Side-chain changes in a minibinder against a Streptococcus suis DUF1310 protein

The target is a DUF1310 family protein from Streptococcus suis, possibly a single domain of it.

Target sequence: MKTWQKWLAGTLASITILIGLGVMYHMNKEQELREEMIKIVESDEAKKLFEEELKYLDPKALTEDGLIKTYEVDYDSLEKNPMNGFSVHLIINADKDTYLRVHLGRYSTDGGFEISGVDESDRFSELIN

Starting minibinder, 77 residues: GIVAFVVEPLPASSRPRLRFRIDFVDVDDRVYVVVRIDDADEGVRYVFVFDAGDPRAFELQKAAYRFYRELRRRRRQ

Computed backbone of the complex, before any changes:
């Protein structure tokens, strides 16, 4: 191999390694953020917030007489927002098209999370309006 | 900071509908929170726009949500 080819090959190999390390760092960071969001939404505090919100929207929610009978967390919907909060979908009545997107945030690092808004799917709006 | 509050008409609708929507919009190097509240019974849309980086952004978002919840409470009566 010519001397310039060896230098070029070494440079390309070094760049490839640096790109690979950068990719691995970003993947680990995203997993850490996701695991934290899962921990929060599985907490007793989050469960109370979700139930209170659903019962505010449908006073008989989570009973046989309610329009909202069941909910489950859609973990694939977890999404960070630019204000250090996140959102998650609640799937209603085992219907993936009937969901409530809940926005969670907090005032301070020592404060608990609060619901700061909800987005309704079209099917959810049809259910409760 | 706080950028806008706008009340605009909604198209006519055969079904009353109350909706709350939040969007995060990137413009240049800033992120804006756009809250839209549709009140089909009154034929209006409320639009709140504020800077996501504003120290009061979370409080403003919650205030917009409380406004929506009050509209919803009145609808159930």
């Amino acid at each position: 191999m010519k001397t310039w080819q060896k230098w070029l090959a070494g440079t390309l190999a070094s760049i490839t390694i640096l790109i690979g390390l950068g990719v691995m760092y970003h993947m680990n960071k995203e997993q850490e953020l996701r695991e934290e969001m899962i921990k929060i939404v599985e907490s007793d505090e989050a469960k109370k917030l979700f139930e209170e919100e659903l019962k505010y929207l449908d006073p008989k929610a989570l009973t046989e007489d309610g329009l909202i009978k069941t909910y489950e967390v859609d973990y694939d919907s977890l999404e960070k927002n630019p204000m250090n909060g996140f959102s998650v979908h609640l799937i209603i009545n085992a219907d993936k098209d009937t969901y409530l997107r809940v926005h969670l945030g907090r005032y301070s690092t020592d404060g608990g999370f609060e619901i700061s808004g909800v987005d309704e799917s079209d099917r959810f709006s049809e259910l409760i309006n | 900071g706080i950028v806008a509050f706008v009340v605009e008409p909604l198209p006519a609708s055969s079904r009353p509908r109350l909706r709350f929507r939040i969007d995060f919009v990137d413009v240049d190097d800033r992120v804006y929170v756009v809250v839209r509240i549709d009140d089909a019974d009154e034929g209006v849309r409320y639009v709140f726009v504020f800077d996501a980086g504003d120290p009061r952004a979370f409080e403003l978002q919650k205030a917009a949500y409380r406004f929506y919840r009050e509209l919803r409470r009145r609808r159930r009566q």

Every structure and every effect on binding described here comes from a computer prediction, and none has been measured.

1. The binder changes Arg19→His, Val31→Ile and Arg72→Tyr are disfavored by the calculation relative to the template, meaning the best design so far, here the starting one. On the binder's second strand, His19 loses the arginine's salt bridge to target Asp122. On its helix, Tyr72 gives up a salt bridge to target Glu120, although it packs against target Tyr56 and Leu57. Ile31, on the third strand, meets target Pro82 as valine did. Removing positive charges from beside acidic partners is a plausible cost.

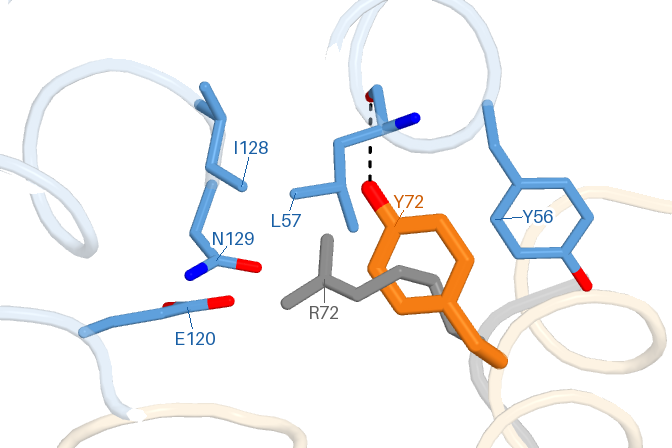
Arg72→Tyr near target Tyr56, Leu57 and Glu120, with the old side chain in gray, the new one in orange and target residues in blue. Here and below, any dashes link polar atoms that lie close in one sampled model; some don't hold up in repeat predictions, and the text doesn't count them.

2. Phe20→Arg with Arg21→Trp, both on the binder's second strand, is predicted to be severely damaging. Arg20 still lies against target Gly117 and adds a salt bridge to target Asp119 and a hydrogen bond to the backbone of target Val118. Position 21 only grazes that aspartate, before and after. Binder Ala52 leaves target Met83, and binder Gln61 loses its hydrogen bond to the backbone of target Ser116, but the contacts do not readily explain so large a decline.

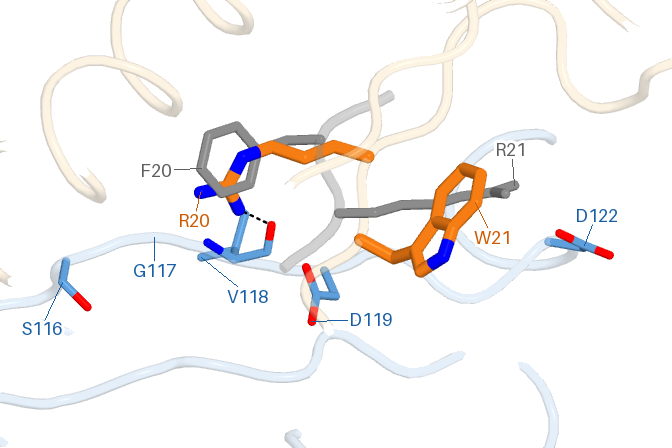
Phe20→Arg and Arg21→Trp beside target Gly117, Val118 and Asp119.

3. The calculation strongly disfavors the combination of Phe24→Arg, Lys62→Tyr and Arg76→Trp. In the template, binder Phe24 on the second strand rests on target Asn81 and Pro82. From the binder helix, Lys62 pairs with target Glu114 and Arg76 bonds to the backbone of target Tyr56. The altered binder cannot be placed reliably on the target, so its contacts are unknown and no single change can be blamed.

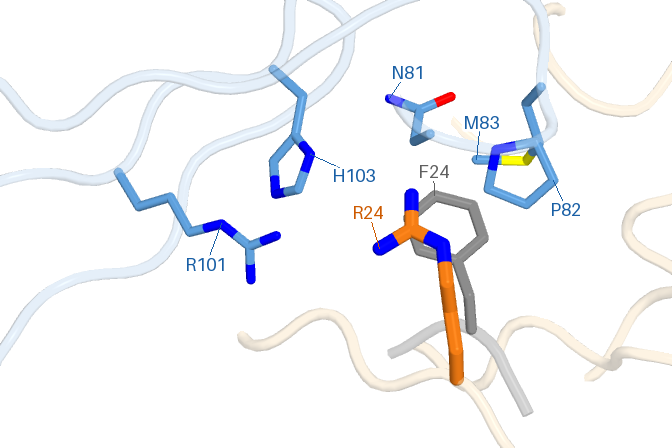
Phe24→Arg with target Asn81, Pro82 and Met83.

4. Together, Val31→Met, Lys62→Arg and Arg72→Ala are predicted to be highly damaging. Binder Met31 keeps the contact with target Pro82, and binder Arg62 keeps the salt bridge to target Glu114 while leaving target Ser116. Ala72 touches target Tyr56 but has neither the arginine's packing on target Leu57 nor its salt bridge to target Glu120. This shortening is the most obvious suspect, though it is not tested alone.

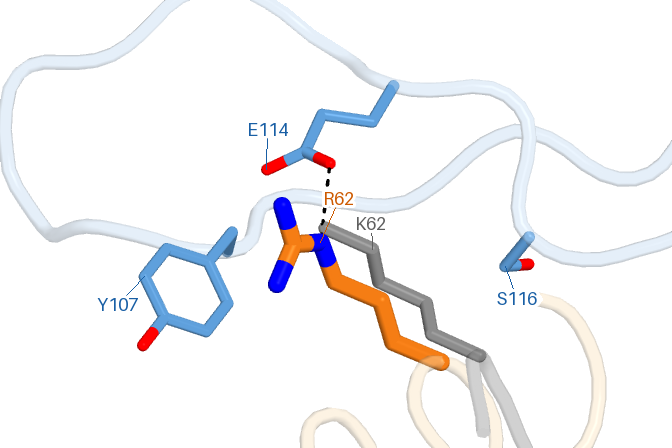
Lys62→Arg among target Tyr107, Glu114 and Ser116.

5. Ala57→Ile and Phe58→Trp, neighbors in the binder helix, are heavily disfavored as a pair. Phe58 lies across target Gly105, Arg106, Tyr107 and Ser116. Tryptophan loses the arginine and extends toward target Met83, Gly85 and Leu104, while binder Ile57 also presses on that methionine. Binder Gln61 and Lys62 both give up contacts with target Ser116, suggesting that the added bulk disturbs the seating of the helix.

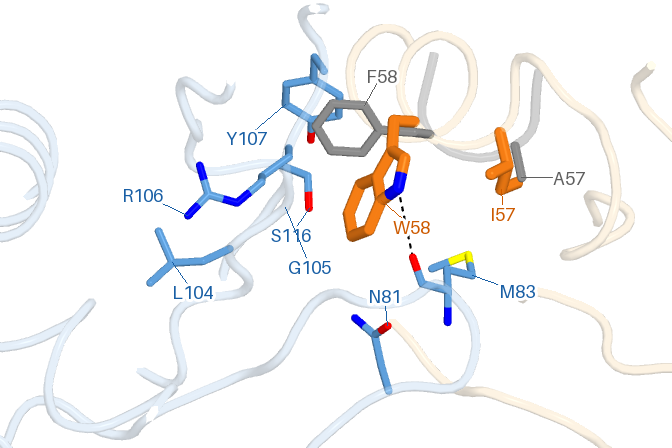
Phe58→Trp and Ala57→Ile near target Met83, Gly105, Tyr107 and Ser116.

6. Phe58→Trp accompanied by Gln61→Met is predicted to be damaging. Binder Trp58 again exchanges target Arg106 for Met83. One helical turn away, binder Met61 packs on target Met83 and Ser116 but cannot reproduce the glutamine's hydrogen bonds to the serine's side chain and backbone. Extra nonpolar contact apparently does not make up for what is lost.

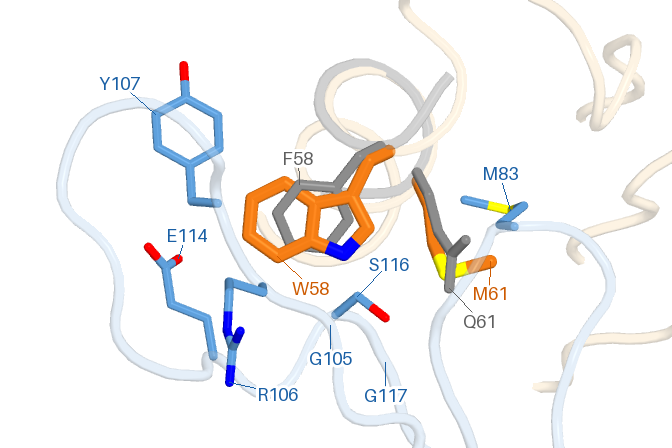
Phe58→Trp and Gln61→Met with target Met83, Tyr107 and Ser116.

7. The set Ile22→Val, Val33→Pro and Arg72→Leu is disfavored by the calculation. Binder Val22 preserves both the packing on target His103 and the backbone hydrogen bond with target Asp119. Binder Pro33 moves closer to target Met83, but proline lacks an amide hydrogen and may unsettle the third strand. Binder Leu72 merely brushes target Leu57 and cannot pair with target Glu120, which offers a second possible explanation.

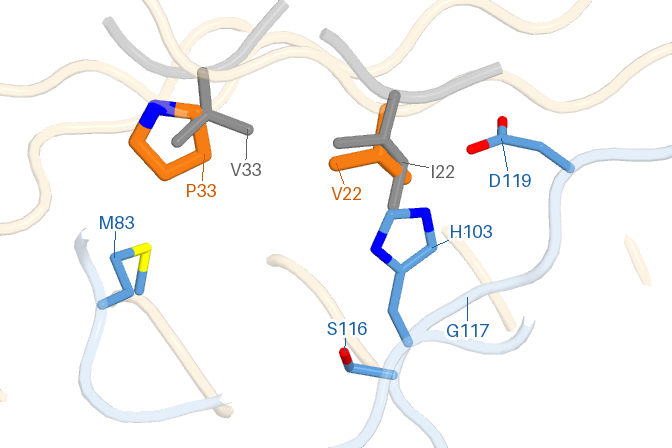
Ile22→Val and Val33→Pro near target Met83, His103 and Asp119.

8. Arg17→Lys, Phe58→Tyr and Arg73→Glu are jointly predicted to be damaging. Each gains something locally: Lys17, in a binder loop, packs on target Asn129, while in the helix Tyr58 hydrogen-bonds to target Glu114 and Glu73 to target Tyr56. However, binder Tyr58 loses target Arg106, and binder Arg72 loses its salt bridge to target Glu120. New hydrogen bonds may gain little when the groups involved must first shed water.

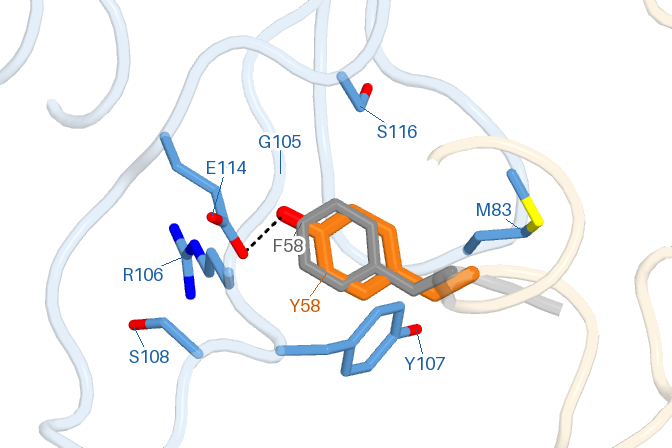
Phe58→Tyr with target Gly105, Arg106, Tyr107 and Glu114.

9. The calculation disfavors Phe24→Trp combined with Phe58→Tyr. Binder Trp24 retains target Asn81 and Pro82 and reaches target His103. Binder Tyr58 keeps all the phenylalanine's partners and adds hydrogen bonds to target Glu114 and the backbone of target Gly105. The contacts do not account for the result, although every design with a larger ring at binder position 58 has fallen behind the template.

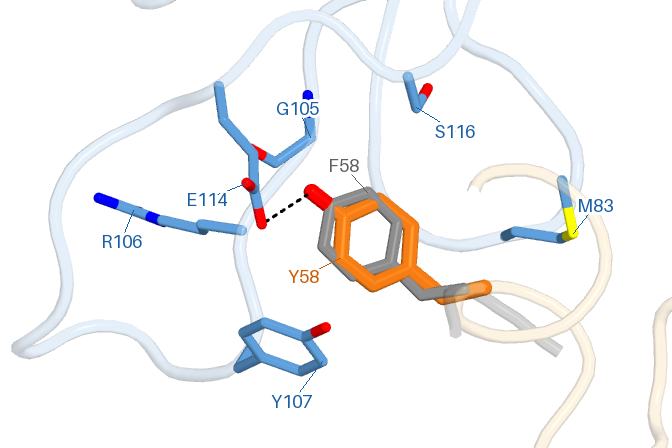
Phe58→Tyr beside target Gly105, Tyr107, Glu114 and Ser116.

10. With Arg15→Lys, Arg19→Phe and Arg76→Pro, the predicted effect is damaging. Binder Lys15, in a loop, comes only marginally near target Asp122, and binder Phe19 forfeits the salt bridge to that residue. Pro76, at the end of the binder helix, loses the hydrogen bond to the backbone of target Tyr56. Binder Arg72 also parts from target Glu120, so the loss of polar links is a likely cause.

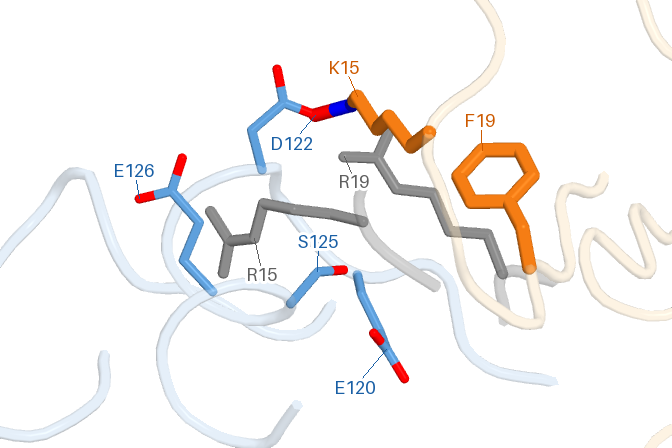
Arg19→Phe and Arg15→Lys near target Glu120, Asp122 and Glu126.

11. Arg17→Lys, Phe20→Leu and Tyr68→Arg are disfavored as a group. Binder position 17 stays at the fringe of target Asn129, and binder Leu20 loses the ring's packing on target Gly117. In the binder helix, Arg68 turns a hydrogen bond with target Glu120 into a salt bridge. Since binder Arg72 already pairs with that glutamate in the template, another positive charge may add little.

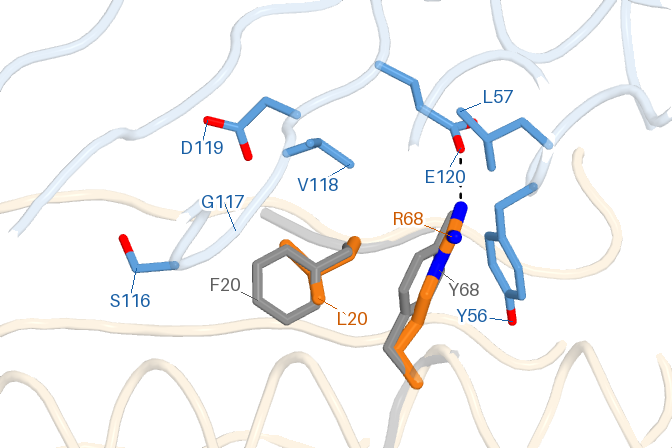
Phe20→Leu and Tyr68→Arg with target Gly117, Val118 and Glu120.

12. The helix changes Tyr68→Lys and Arg69→Tyr are predicted to be damaging. Binder Lys68 forms a salt bridge to target Glu120. Binder Tyr69 still packs on target Tyr56 but loses the backbone hydrogen bond with it, along with the salt bridge to target Glu53. Binder Arg72 also lifts off target Leu57, consistent with a looser fit between the two helices.

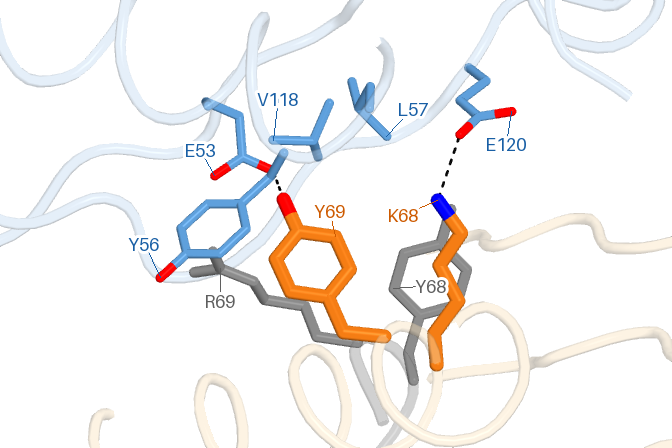
Arg69→Tyr and Tyr68→Lys near target Glu53, Tyr56 and Glu120.

13. Leu18→Glu with Phe20→Tyr is disfavored by the calculation. In the binder loop, Glu18 loses the leucine's faint contacts with target Glu120 and Asn129, whereas binder Tyr20 keeps target Gly117 and adds Val118. Binder Arg17 gains a salt bridge to target Asp122, but binder Ala52 leaves target Met83. A negative charge near this acidic surface might be unwelcome, though the contacts give no clear cause.

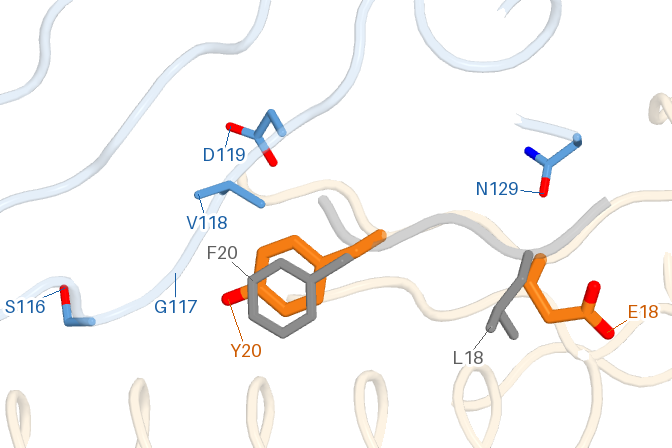
Phe20→Tyr and Leu18→Glu with target Gly117, Val118 and Asn129.

14. Arg19→Tyr and Tyr65→Phe together are predicted to be damaging. Binder Tyr19, like histidine and phenylalanine before it, makes no link to target Asp122. In the binder helix, Phe65 still covers target Ser116, Gly117 and Val118 and adds Ile115, but it loses both the packing and the hydroxyl's hydrogen bond with target Glu53. Each change removes a partner from a target carboxylate, and either could be responsible.

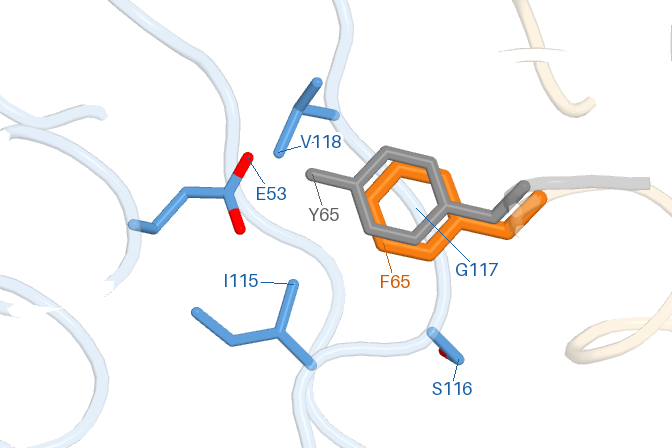
Tyr65→Phe among target Glu53, Ser116, Gly117 and Val118.

15. The calculation disfavors Val33→Ile, Tyr65→Lys and Arg69→Tyr in combination. Binder Ile33 gains packing on target Met83. The helix residues trade roles at target Glu53, with Lys65 now making the salt bridge and Tyr69 the hydrogen bond. Lysine, however, no longer packs on target Ser116 or Val118, and binder Arg72 loses target Glu120. The placement of the ring over the target strand therefore seems to matter, even when the glutamate has partners.

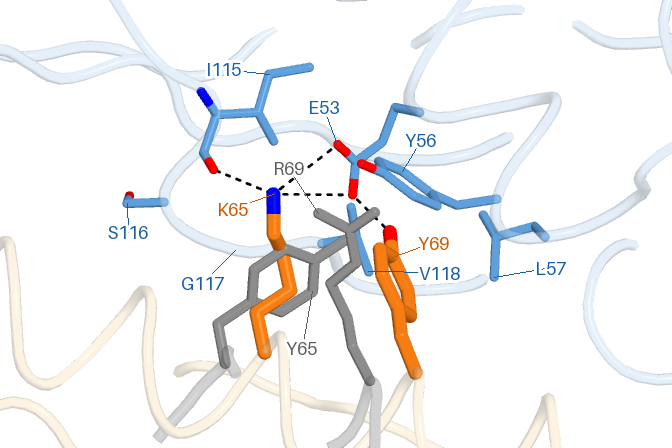
Tyr65→Lys and Arg69→Tyr with target Glu53, Tyr56 and Gly117.

16. Phe20→Glu, Tyr68→Met and Arg73→Val are predicted to be tolerated, with about the same outcome as the template, and are not carried forward. Binder Glu20 only skims the target strand from Gly117 to Glu120, and binder Met68 loses the hydrogen bond to that glutamate. Binder position 73 remains barely in reach of target Tyr56. Binder Ile22 gains packing on target Gly117 and Asp119, perhaps in compensation. Neither aromatic ring appears indispensable.

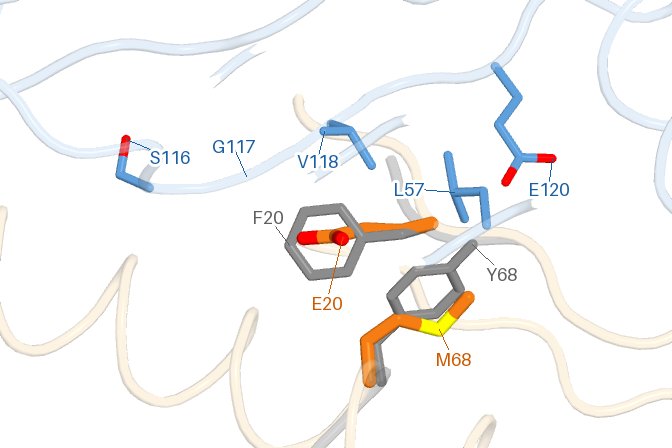
Phe20→Glu and Tyr68→Met near target Gly117, Val118 and Glu120.

17. Phe20→Met with Phe24→Lys is favored by the calculation, and this design becomes the template. Binder Met20 shifts from target Gly117 to Val118 and hydrogen-bonds with target Glu120, including a backbone-to-backbone bond of the kind that joins strands. Binder Lys24 exchanges packing on target Asn81 and Pro82 for a salt bridge to target Glu79. Binder Arg19 gains packing on target Glu120 and Ser125, although binder Arg72 loses its salt bridge. Closer strand pairing and the new charge pair could both contribute, and their shares cannot be separated.

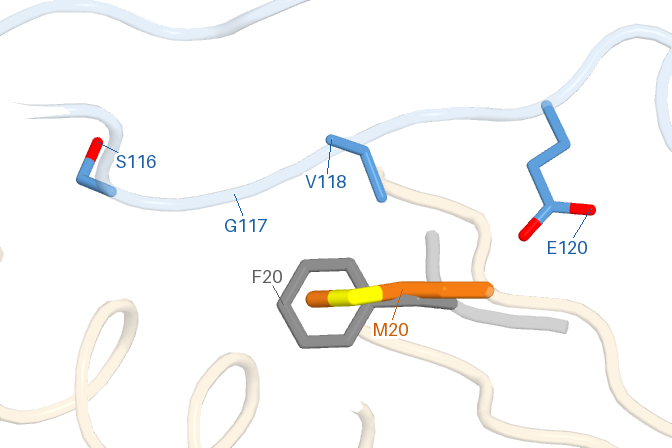
Phe20→Met beside target Gly117, Val118 and Glu120.

18. On this new template, Ile2→Leu, Leu18→Pro and Glu70→Ala are predicted to be advantageous, and all are kept. None of the new binder residues touches the target steadily. Pro18 even gives up a backbone hydrogen bond with target Asn129, and Ala70 a slight contact with target Tyr56. Binder Arg15, however, now packs on target Ser125 and Glu126 and forms a salt bridge with the latter. Proline may stiffen the loop in a useful shape, and removing Glu70 may ease repulsion from an acidic surface, but both ideas are inferences.

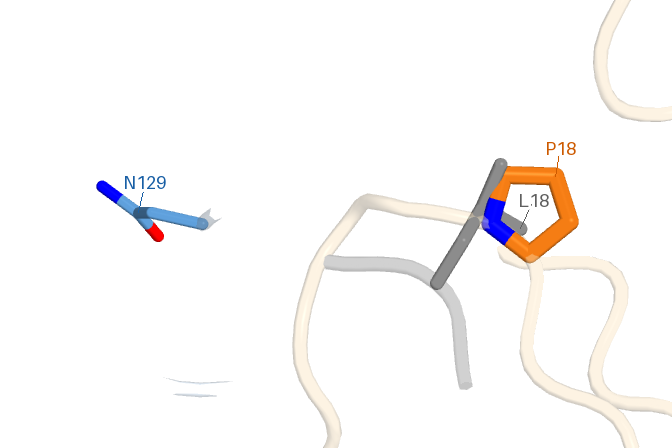
Leu18→Pro with target Asn129.

The best design overall is that of step 18, which the calculation strongly favors over the start and places on the target with confidence. It carries Ile2→Leu, Leu18→Pro, Phe20→Met, Phe24→Lys and Glu70→Ala.

Final sequence: GLVAFVVEPLPASSRPRPRMRIDKVDVDDRVYVVVRIDDADEGVRYVFVFDAGDPRAFELQKAAYRFYRALRRRRRQ

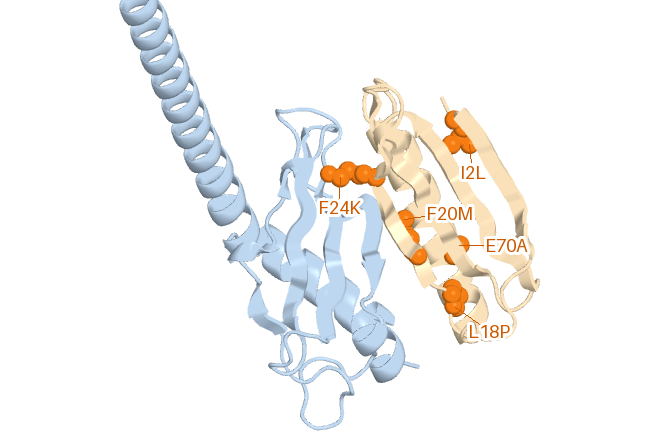
The final complex, with the target in pale blue, the binder in pale orange and the side chains that differ from the start as orange spheres.

The predictions favor a binder whose second strand and helix both lie along the target strand from Glu114 to Glu120. On the binder strand, they favor a hydrophobic residue at 22, with isoleucine meeting target His103 and Gly117 while a backbone hydrogen bond links it to target Asp119. Methionine at binder position 20, which rests on target Gly117 in the final model, is favored in company with Lys24. On the binder helix, the preferred residues are Phe58 over target Gly105 to Tyr107, Gln61 hydrogen-bonded to target Ser116, and Tyr65, whose ring covers the target strand while its hydroxyl reaches target Glu53.

Around this center, the predictions favor long, positively charged side chains facing the target's carboxylates. Binder Arg15 pairs with target Glu126, Arg19 with Asp122, Lys24 with Glu79, Lys62 with Glu114, and Arg69 with Glu52 and Glu53. Binder Arg72 packs on target Tyr56 and Leu57 and regains its salt bridge to target Glu120 in the final model.

The calculations argue against uncharged replacements for binder Arg19, Arg69 and Arg72, larger rings at 58, and the loss of tyrosine at 65. Positive charge is not favored everywhere, since designs that place it at binder position 20 or 68 fall behind despite new salt bridges. Because every step combines changes, these preferences rest on recurring patterns and modelled contacts, and none is established for a single residue.